Substitutions in a minibinder against Leptospira SarZ

The target is the HTH-type transcriptional regulator SarZ from Leptospira.

Target sequence: MATHYKGKPRDVKVLDAYIKLSRCADSIRTMEEKFLSQYNLTSGQFGCLETLYHLGPMCQKEIGQKIFSCEGNITQIIDNLEKRNLVLRVRSEEDRRYFIINLTDKGKELIGTSFPDYLEQLKGKMSCLSDEELKNLGQICKTVGLKTA

Starting binder sequence: MSRDAAFDESSERLIKKAVRYHRRNYLKYLRKAERTGDFEDPEYQYYRRQYADSLRNLANYLAWKAEQ

In silico complex, binder last:
Amino acid sequence: MATHYKGKPRDVKVLDAYIKLSRCADSIRTMEEKFLSQYNLTSGQFGCLETLYHLGPMCQKEIGQKIFSCEGNITQIIDNLEKRNLVLRVRSEEDRRYFIINLTDKGKELIGTSFPDYLEQLKGKMSCLSDEELKNLGQICKTVGLKTA
Amino acid sequence: MSRDAAFDESSERLIKKAVRYHRRNYLKYLRKAERTGDFEDPEYQYYRRQYADSLRNLANYLAWKAEQ
Repeated sequence: MATHYKGKPRDVKVLDAYIKLSRCADSIRTMEEKFLSQYNLTSGQFGCLETLYHLGPMCQKEIGQKIFSCEGNITQIIDNLEKRNLVLRVRSEEDRRYFIINLTDKGKELIGTSFPDYLEQLKGKMSCLSDEELKNLGQICKTVGLKTA
Repeated sequence: MSRDAAFDESSERLIKKAVRYHRRNYLKYLRKAERTGDFEDPEYQYYRRQYADSLRNLANYLAWKAEQ
């Protein structure tokens, strides 16, 4: 894998960091998908519910920007959640072109229960890191994530 | 924040926007409940809870911000 590449030292470091970051993200994603299967939720659906829970109602575009998960099938995510009575669309009185996405009481109950349980699993996954290491990881990921191509 | 579990630069704006949205709807349905005498109306009860939740979200954000 990266150990077989014999290029410039900087190139080797970049490839190694990329592979490790990618595998770490995959590992966390796998844990999340296994956890979410008990709730019949995809990662995108869970992210949508969690966004609405912690930030409050907002339009579909704003949710899509926060989730990052799949590209722009935020409409399908909202449709599926609405079919399950977990969210509702309320047309904006200020601009009828927009819907404001709200949690229902059922949606609030589901995410209010599932999110703390998910957090405990994520804490377990990250228990190998000190508080300083967690802070540094967050800064490193933010630096790279905000860099434009 | 959803996938990262942390607040970011847009969080304050979105949370404050949500507070304004829920306050407006809460007051709308409160006035309706006062006119009809029906405080068990599901929409009134829903938006009353949602407004309380939006204030909690703002409080959580401000607590986080103070620790930054």

All structures and effects on binding are a prediction model's estimates, presumably reasonable but not measured.

(1) With S2I and I15A in the binder, predicted binding goes down relative to the parent, meaning the best design so far and here the starting sequence. In the parent, loop residue S2 grazes target E50 and T51, while I15 in helix 1 rests against target L55. The mutant cannot be placed on the target with confidence. Shortening I15 plausibly removes a hydrophobic contact, but its effect cannot be separated from that of S2I.

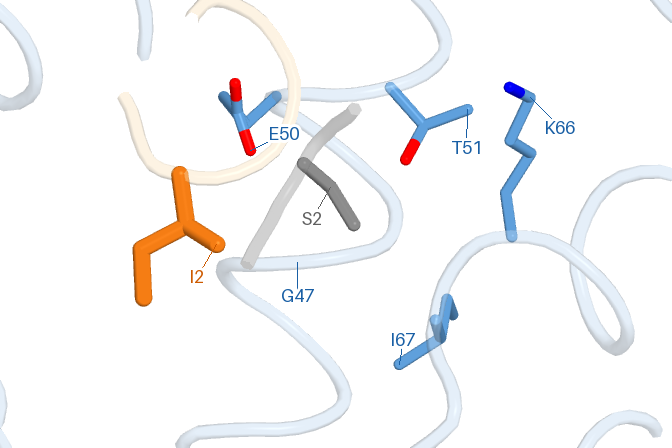
S2I near target E50, T51 and K66, with the mutant laid onto the parent's pose and the old side chain in gray, the new one in orange and target residues in blue. Here and below, any dashes link polar atoms that lie close in one sampled model; some don't hold up in repeat predictions, and the text doesn't count them.

(2) For L14V with Y47H, the predicted direction of binding is steeply downward. Binder L14 in helix 1 lies against target E62 and K66, whereas Y47 in helix 2 only brushes target V90 and N102. No reliable pose emerges for the mutant. Valine is shorter than leucine and less suited to a helix, so it may fit poorly against the aliphatic parts of E62 and K66, although Y47H may also contribute.

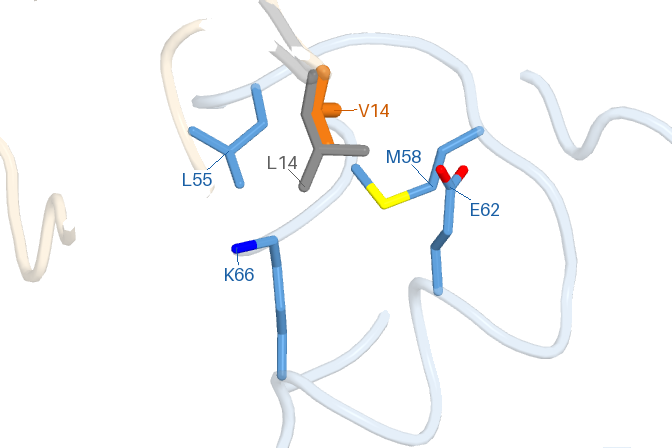
L14V with target L55, M58, E62 and K66.

(3) A18S and Y46F on the binder lower predicted binding against the parent. A18 in helix 1 sits against target G56 and P57, and Y46 in helix 2 contacts target T104 and hydrogen-bonds to the backbone of target L103. Serine adds a hydroxyl at a close contact, and phenylalanine takes one away from position 46. The mutant's placement is uncertain, and the loss cannot be assigned to either substitution from this pair.

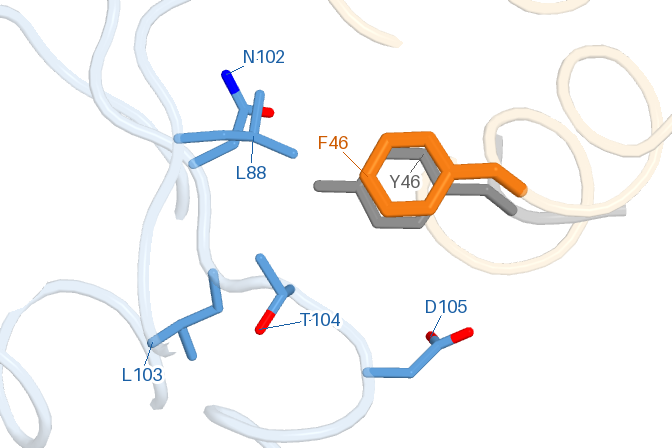
Y46F with target L88, L103 and T104.

(4) What happens with Y46S and R56I is that modelled binding drops sharply. Serine removes the aromatic ring beside target T104 and is probably too short to reach the target L103 backbone. Binder R56, also in helix 2, has no persistent partner on the target. Loss of the ring is thus the likelier cause, though the substitutions are made together and the mutant has no dependable pose.

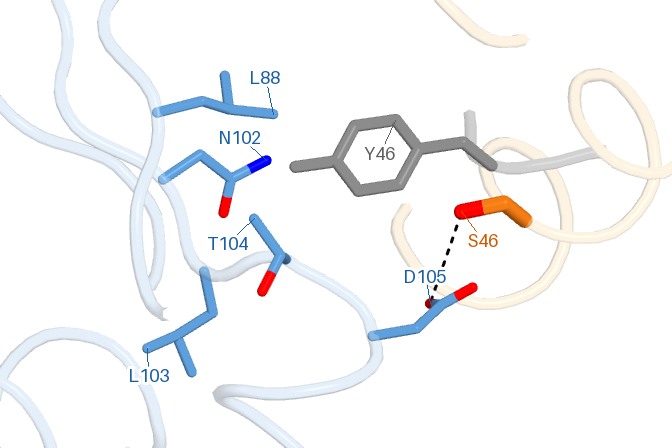
Y46S with target L88 and N102 through D105.

(5) For Y47K, predicted binding shows no clear shift in either direction. Lysine gives up the tyrosine's marginal contacts with target V90 and N102, and neighboring binder Y46 loses its hydrogen bond to the target L103 backbone. These interactions therefore appear to contribute little. The starting design remains the parent.

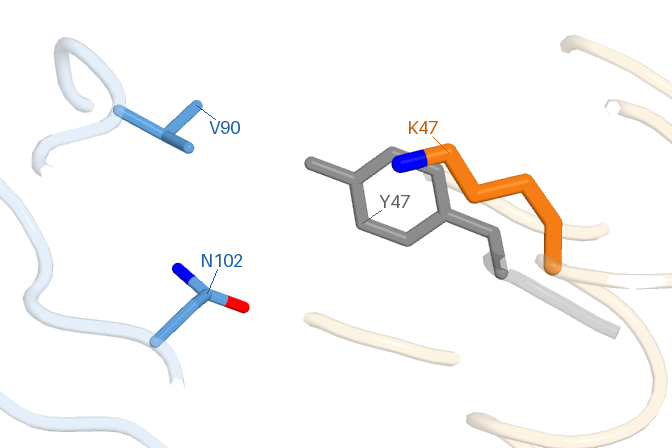
Y47K with target V90 and N102.

(6) R3F and F7Y on the binder raise predicted binding above the parent's. Both lie in the N-terminal loop. Position 3 trades a salt bridge with target E32 for packing against target K142 and L146, while position 7 stays against target L55. The new nonpolar contact may be worth more than the ion pair, but the tyrosine could also account for the gain. Both substitutions are carried forward.

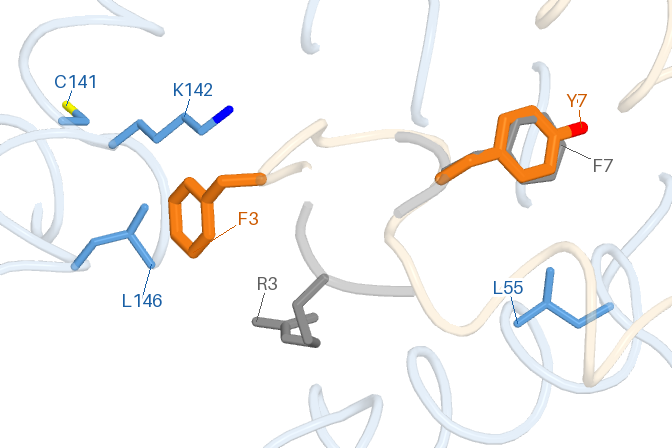
R3F and F7Y with target L55, C141, K142 and L146, the old binder laid onto the new pose.

(7) With D4I, predicted binding stays about where it is. Binder D4, in the same loop, makes no lasting target contact, and isoleucine only skims target E50. Binder F3 meanwhile leaves target K142 and L146, and binder Q50 loses a hydrogen bond to target K108. The small net effect suggests that this particular placement of F3 is dispensable. The substitution is not kept.

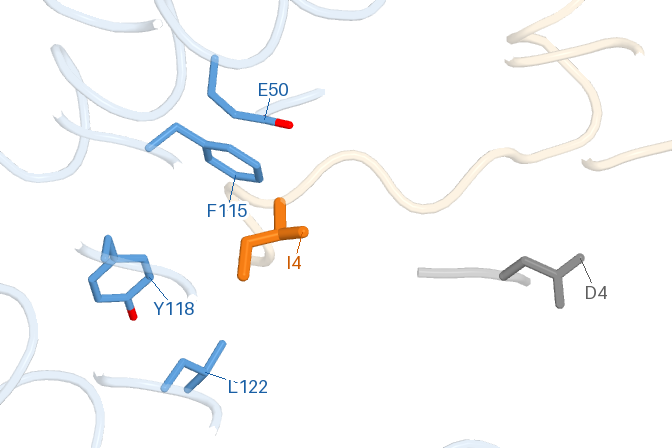
D4I with target E50, F115, Y118 and L122, the old binder laid onto the new pose.

(8) For K28R with Q50E, the computed direction of binding is downward. In helix 1, the salt bridge from K28 to target E93 dwindles to a glancing contact. In helix 2, Q50 hydrogen-bonds to target K108 and the L103 backbone, whereas glutamate forms a salt bridge with K108 but loses the backbone bond and sits near the negative charge of target D105. Packing of binder F3 against target L146 and of binder D53 against K108 also disappears. Repulsion from D105 is a plausible cause, though Q50E is not tested alone.

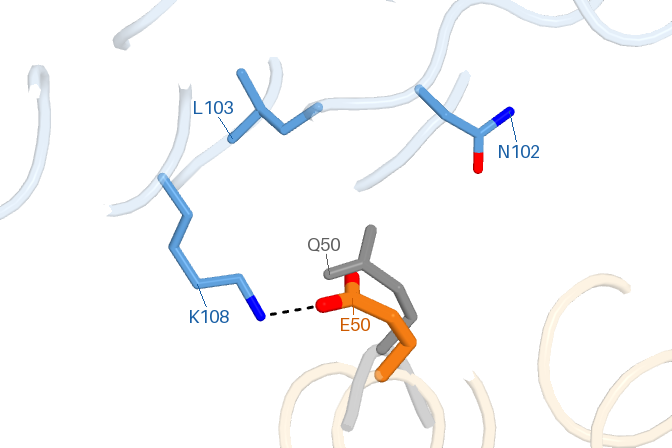
Q50E with target N102, L103 and K108.

(9) Y47W on the binder improves predicted binding over the parent. The tyrosine scarcely reaches target V90, whereas tryptophan settles against it. The larger ring system presumably spans the gap between helix 2 and this target strand and buries more of the nonpolar valine. This mutant becomes the parent.

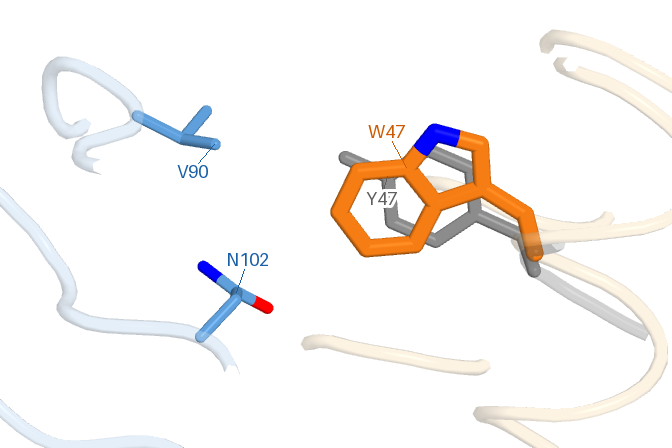
Y47W with target V90 and N102.

(10) With T36S, expected binding is essentially unchanged. Neither threonine nor serine at this helix 1 position holds a contact with the target, so removing the methyl group has no evident bearing on the interface. The parent is retained.

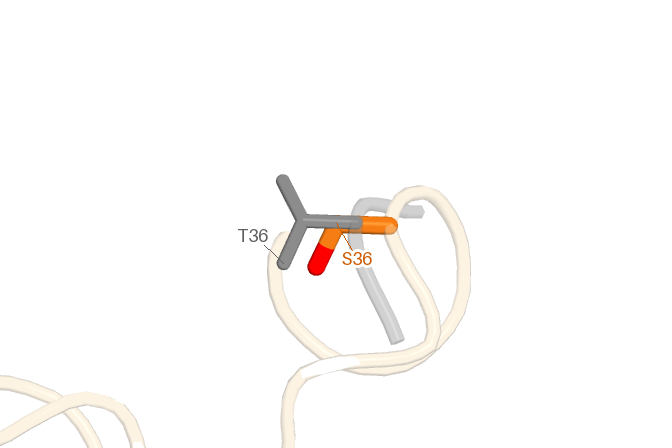
T36S, with no target residue close enough to be drawn.

(11) For N25M, the predicted direction of binding is upward. N25 in helix 1 has no regular target partner, while methionine lightly touches target V90 and E93. Contacts around target N102 also rearrange: binder H22 gains a hydrogen bond to it, and binder W47 packs against it as binder Y21 ceases to. The flexible nonpolar side chain may help its neighbors settle, since its own contacts seem too slight to explain the gain. N25M is carried forward.

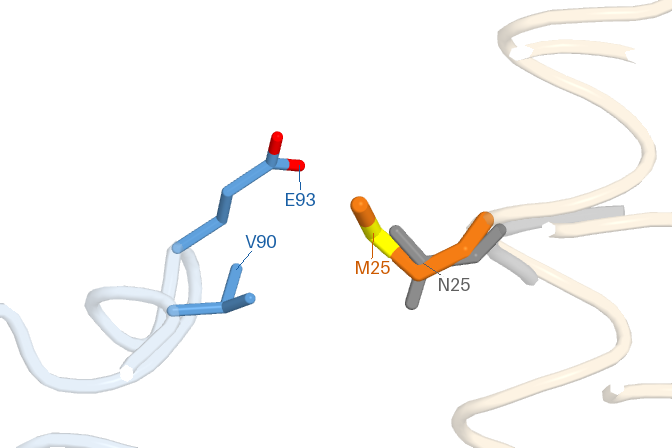
N25M with target V90 and E93.

(12) N57H on the binder weakens predicted binding relative to the parent. N57 in helix 2 hydrogen-bonds to the backbone of target Y53, and histidine bonds to that of target H54 instead. Binder Y21 regains packing against target N102, and binder Q50 gains a hydrogen bond to target D105. However, binder Y7 leaves target L55, binder L14 leaves target E62, and the salt bridge from binder D8 to target K66 breaks. The bulkier ring may shift the binder enough to disturb these contacts.

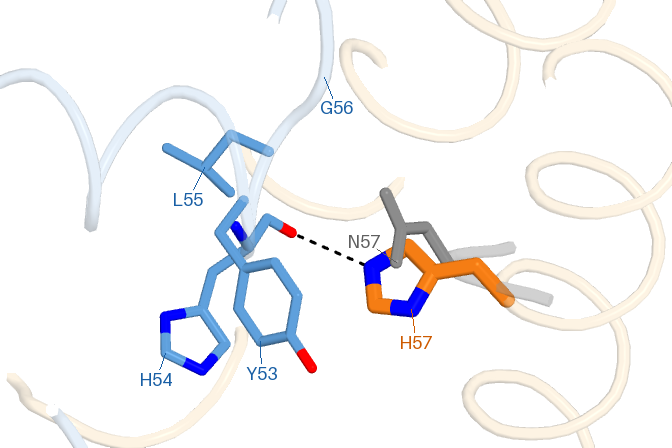
N57H with target Y53, H54, L55 and G56.

(13) What happens with H22L and W47Q is that predicted binding falls far below the parent's. Binder H22 in helix 1 rests on target P57 and hydrogen-bonds to target N102, while binder W47 covers target V90 and N102. The leucine side chain cannot form that bond, and glutamine lacks the broad face of tryptophan. Lost packing at position 47 would fit the benefit of Y47W, but the mutant has no trustworthy pose and leucine may also fit badly.

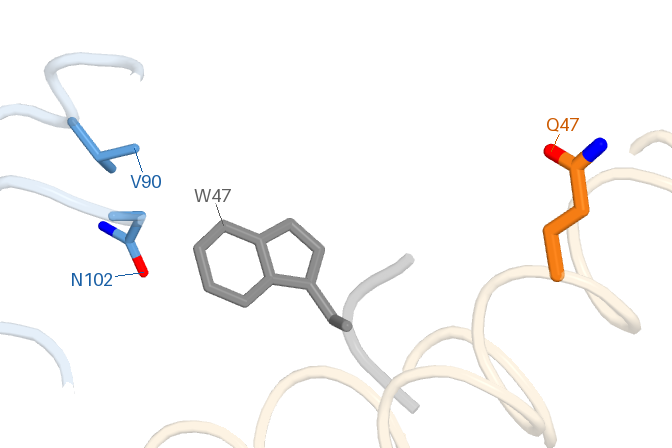
W47Q with target V90 and N102, the mutant laid onto the parent's pose.

(14) For L14E, the direction of modelled binding is sharply downward. The leucine that lies against target E62 becomes a carboxylate beside another carboxylate. The mutant also loses the salt bridge from binder D8 to target K66, the hydrogen bond from binder H22 to target N102, and the packing of binder D53 against target K108. Repulsion and the loss of nonpolar contact probably act together. Although its surroundings are charged, position 14 appears well served by a hydrophobic side chain.

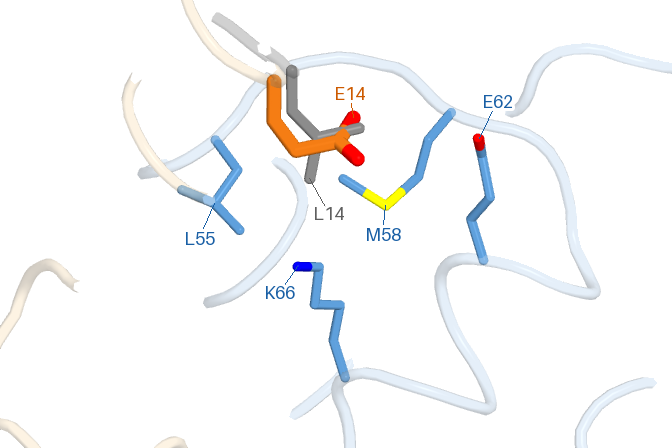
L14E with target L55, M58, E62 and K66.

(15) H22T and Y46F on the binder strengthen predicted binding relative to the parent. Threonine stays against target P57 without the hydrogen bond to target N102, and phenylalanine stays against target L88 without the bond to the target L103 backbone. Binder Q50 now bonds to N102 and binder L14 packs against target K66, while binder A18 loses contact with P57. The lost hydrogen bonds thus seem expendable when packing is preserved, though neither substitution can be credited alone. The result also casts suspicion on A18S in mutant 3, albeit in a different background. H22T and Y46F are both carried forward.

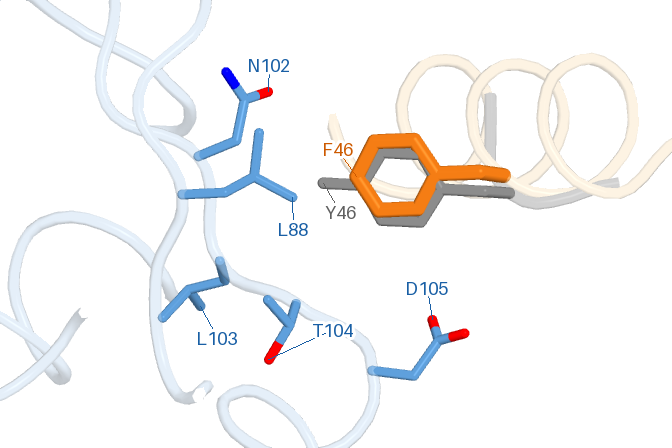
Y46F with target L88, N102 and L103.

(16) With K28N, predicted binding holds roughly steady. The salt bridge from binder K28 to target E93 gives way to a faint contact from the shorter, neutral asparagine. Ion pairs on a protein surface often add little because water solvates the separated charges well, which may be the case at this target loop. The parent keeps K28.

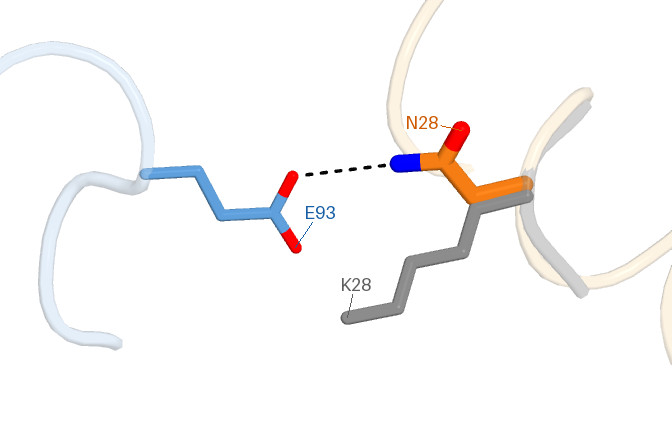
K28N with target E93.

(17) For K17N, computed binding moves appreciably in neither direction. K17 in helix 1 forms a salt bridge with target E62, and asparagine makes no sustained contact. Elsewhere, binder F3 comes to lie against target C141. Binder R13 also pairs with E62, which may make the lysine redundant. The substitution is not adopted.

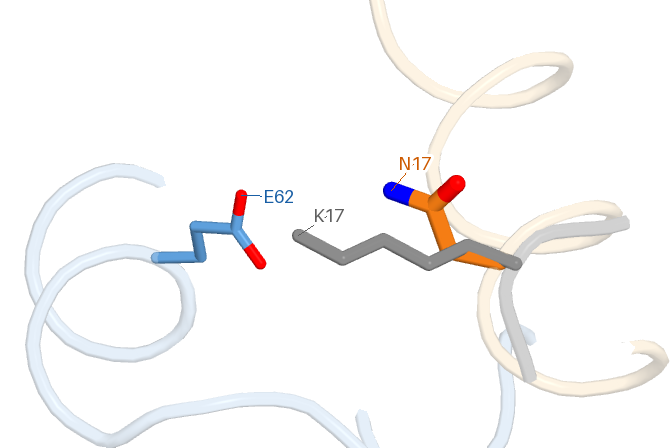
K17N with target E62.

(18) I15S and Y61F on the binder reduce predicted binding against the parent. Serine hardly reaches target L55, which isoleucine covers, and position 61 in helix 2 has no stable target contact with either ring. Binder Y7 also comes away from L55, and binder R13 loses its salt bridge to target E62. As in mutant 1, the loss accompanies a smaller residue at position 15, which suggests a need for nonpolar bulk there, although neither mutant isolates it.

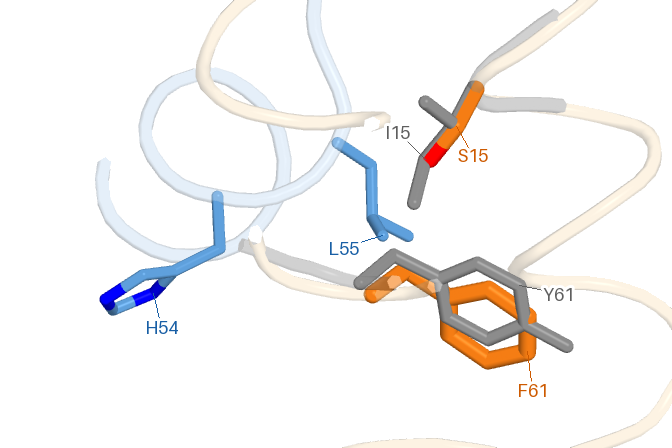
I15S and Y61F with target H54 and L55.

(19) With K28R alone, predicted binding stays about the same. Arginine preserves both the positive charge and the salt bridge to target E93, and the parent is retained. This tolerance points to Q50E as the likelier source of the loss in mutant 8, although the parent has changed in between.

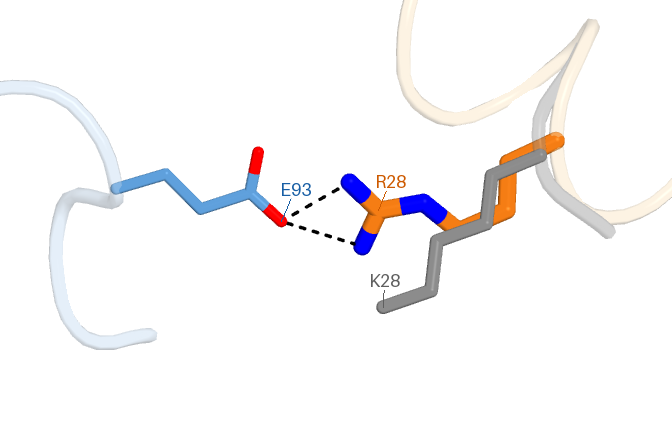
K28R with target E93.

The best design overall is mutant 15, which carries R3F, F7Y, H22T, N25M, Y46F and Y47W. Its predicted binding is far better than that of the starting design, and its interface is modelled with confidence.

Final binder sequence: MSFDAAYDESSERLIKKAVRYTRRMYLKYLRKAERTGDFEDPEYQFWRRQYADSLRNLANYLAWKAEQ

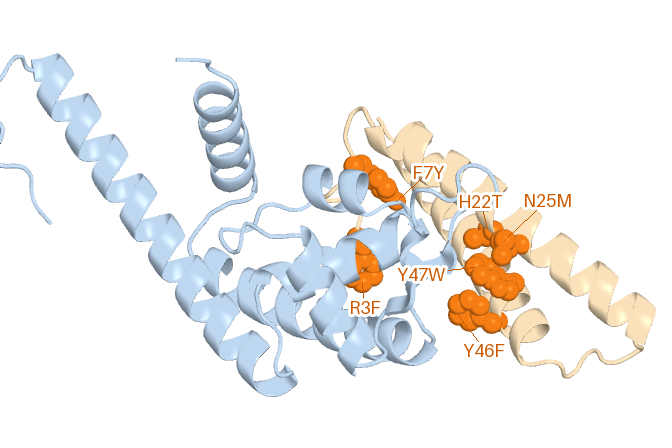
The whole final complex, with the target in pale blue, the binder in pale orange and the side chains that differ from the start as orange spheres.

The predictions favor a binder that covers the target's nonpolar patches and surrounds them with compatible polar groups. Along the N-terminal loop and helix 1, this means an aromatic residue at position 7 and a bulky aliphatic one at 15 against target L55, and leucine at 14 against target E62 and K66. Binder A18 and T22 offer compact side chains to target G56 and P57, and binder Y21 lies across target P57 and I100. Along helix 2, the favored design has phenylalanine at 46 against target L88 and tryptophan at 47 against target V90 and N102, with M25 from helix 1 nearby. Single substitutions support the choices at 14, 25 and 47, while the others rest on paired substitutions or modelled contacts alone.

Among polar residues, the predictions favor asparagine over histidine at 57, facing the target Y53 backbone, and probably a neutral glutamine at 50, facing target N102 and K108. Binder D8, S10 and S11 engage target K66, and binder R13, R24, R49 and D53 pair with target E62, E94, D105 and K108 respectively, although none of these binder positions is varied. The salt bridges from binder K17 and K28 can each be given up at little predicted cost. The predictions argue against acidic side chains next to target E62 or D105, and against combinations that shrink the side chains at binder positions 14, 15 and 46 or remove the tryptophan at 47.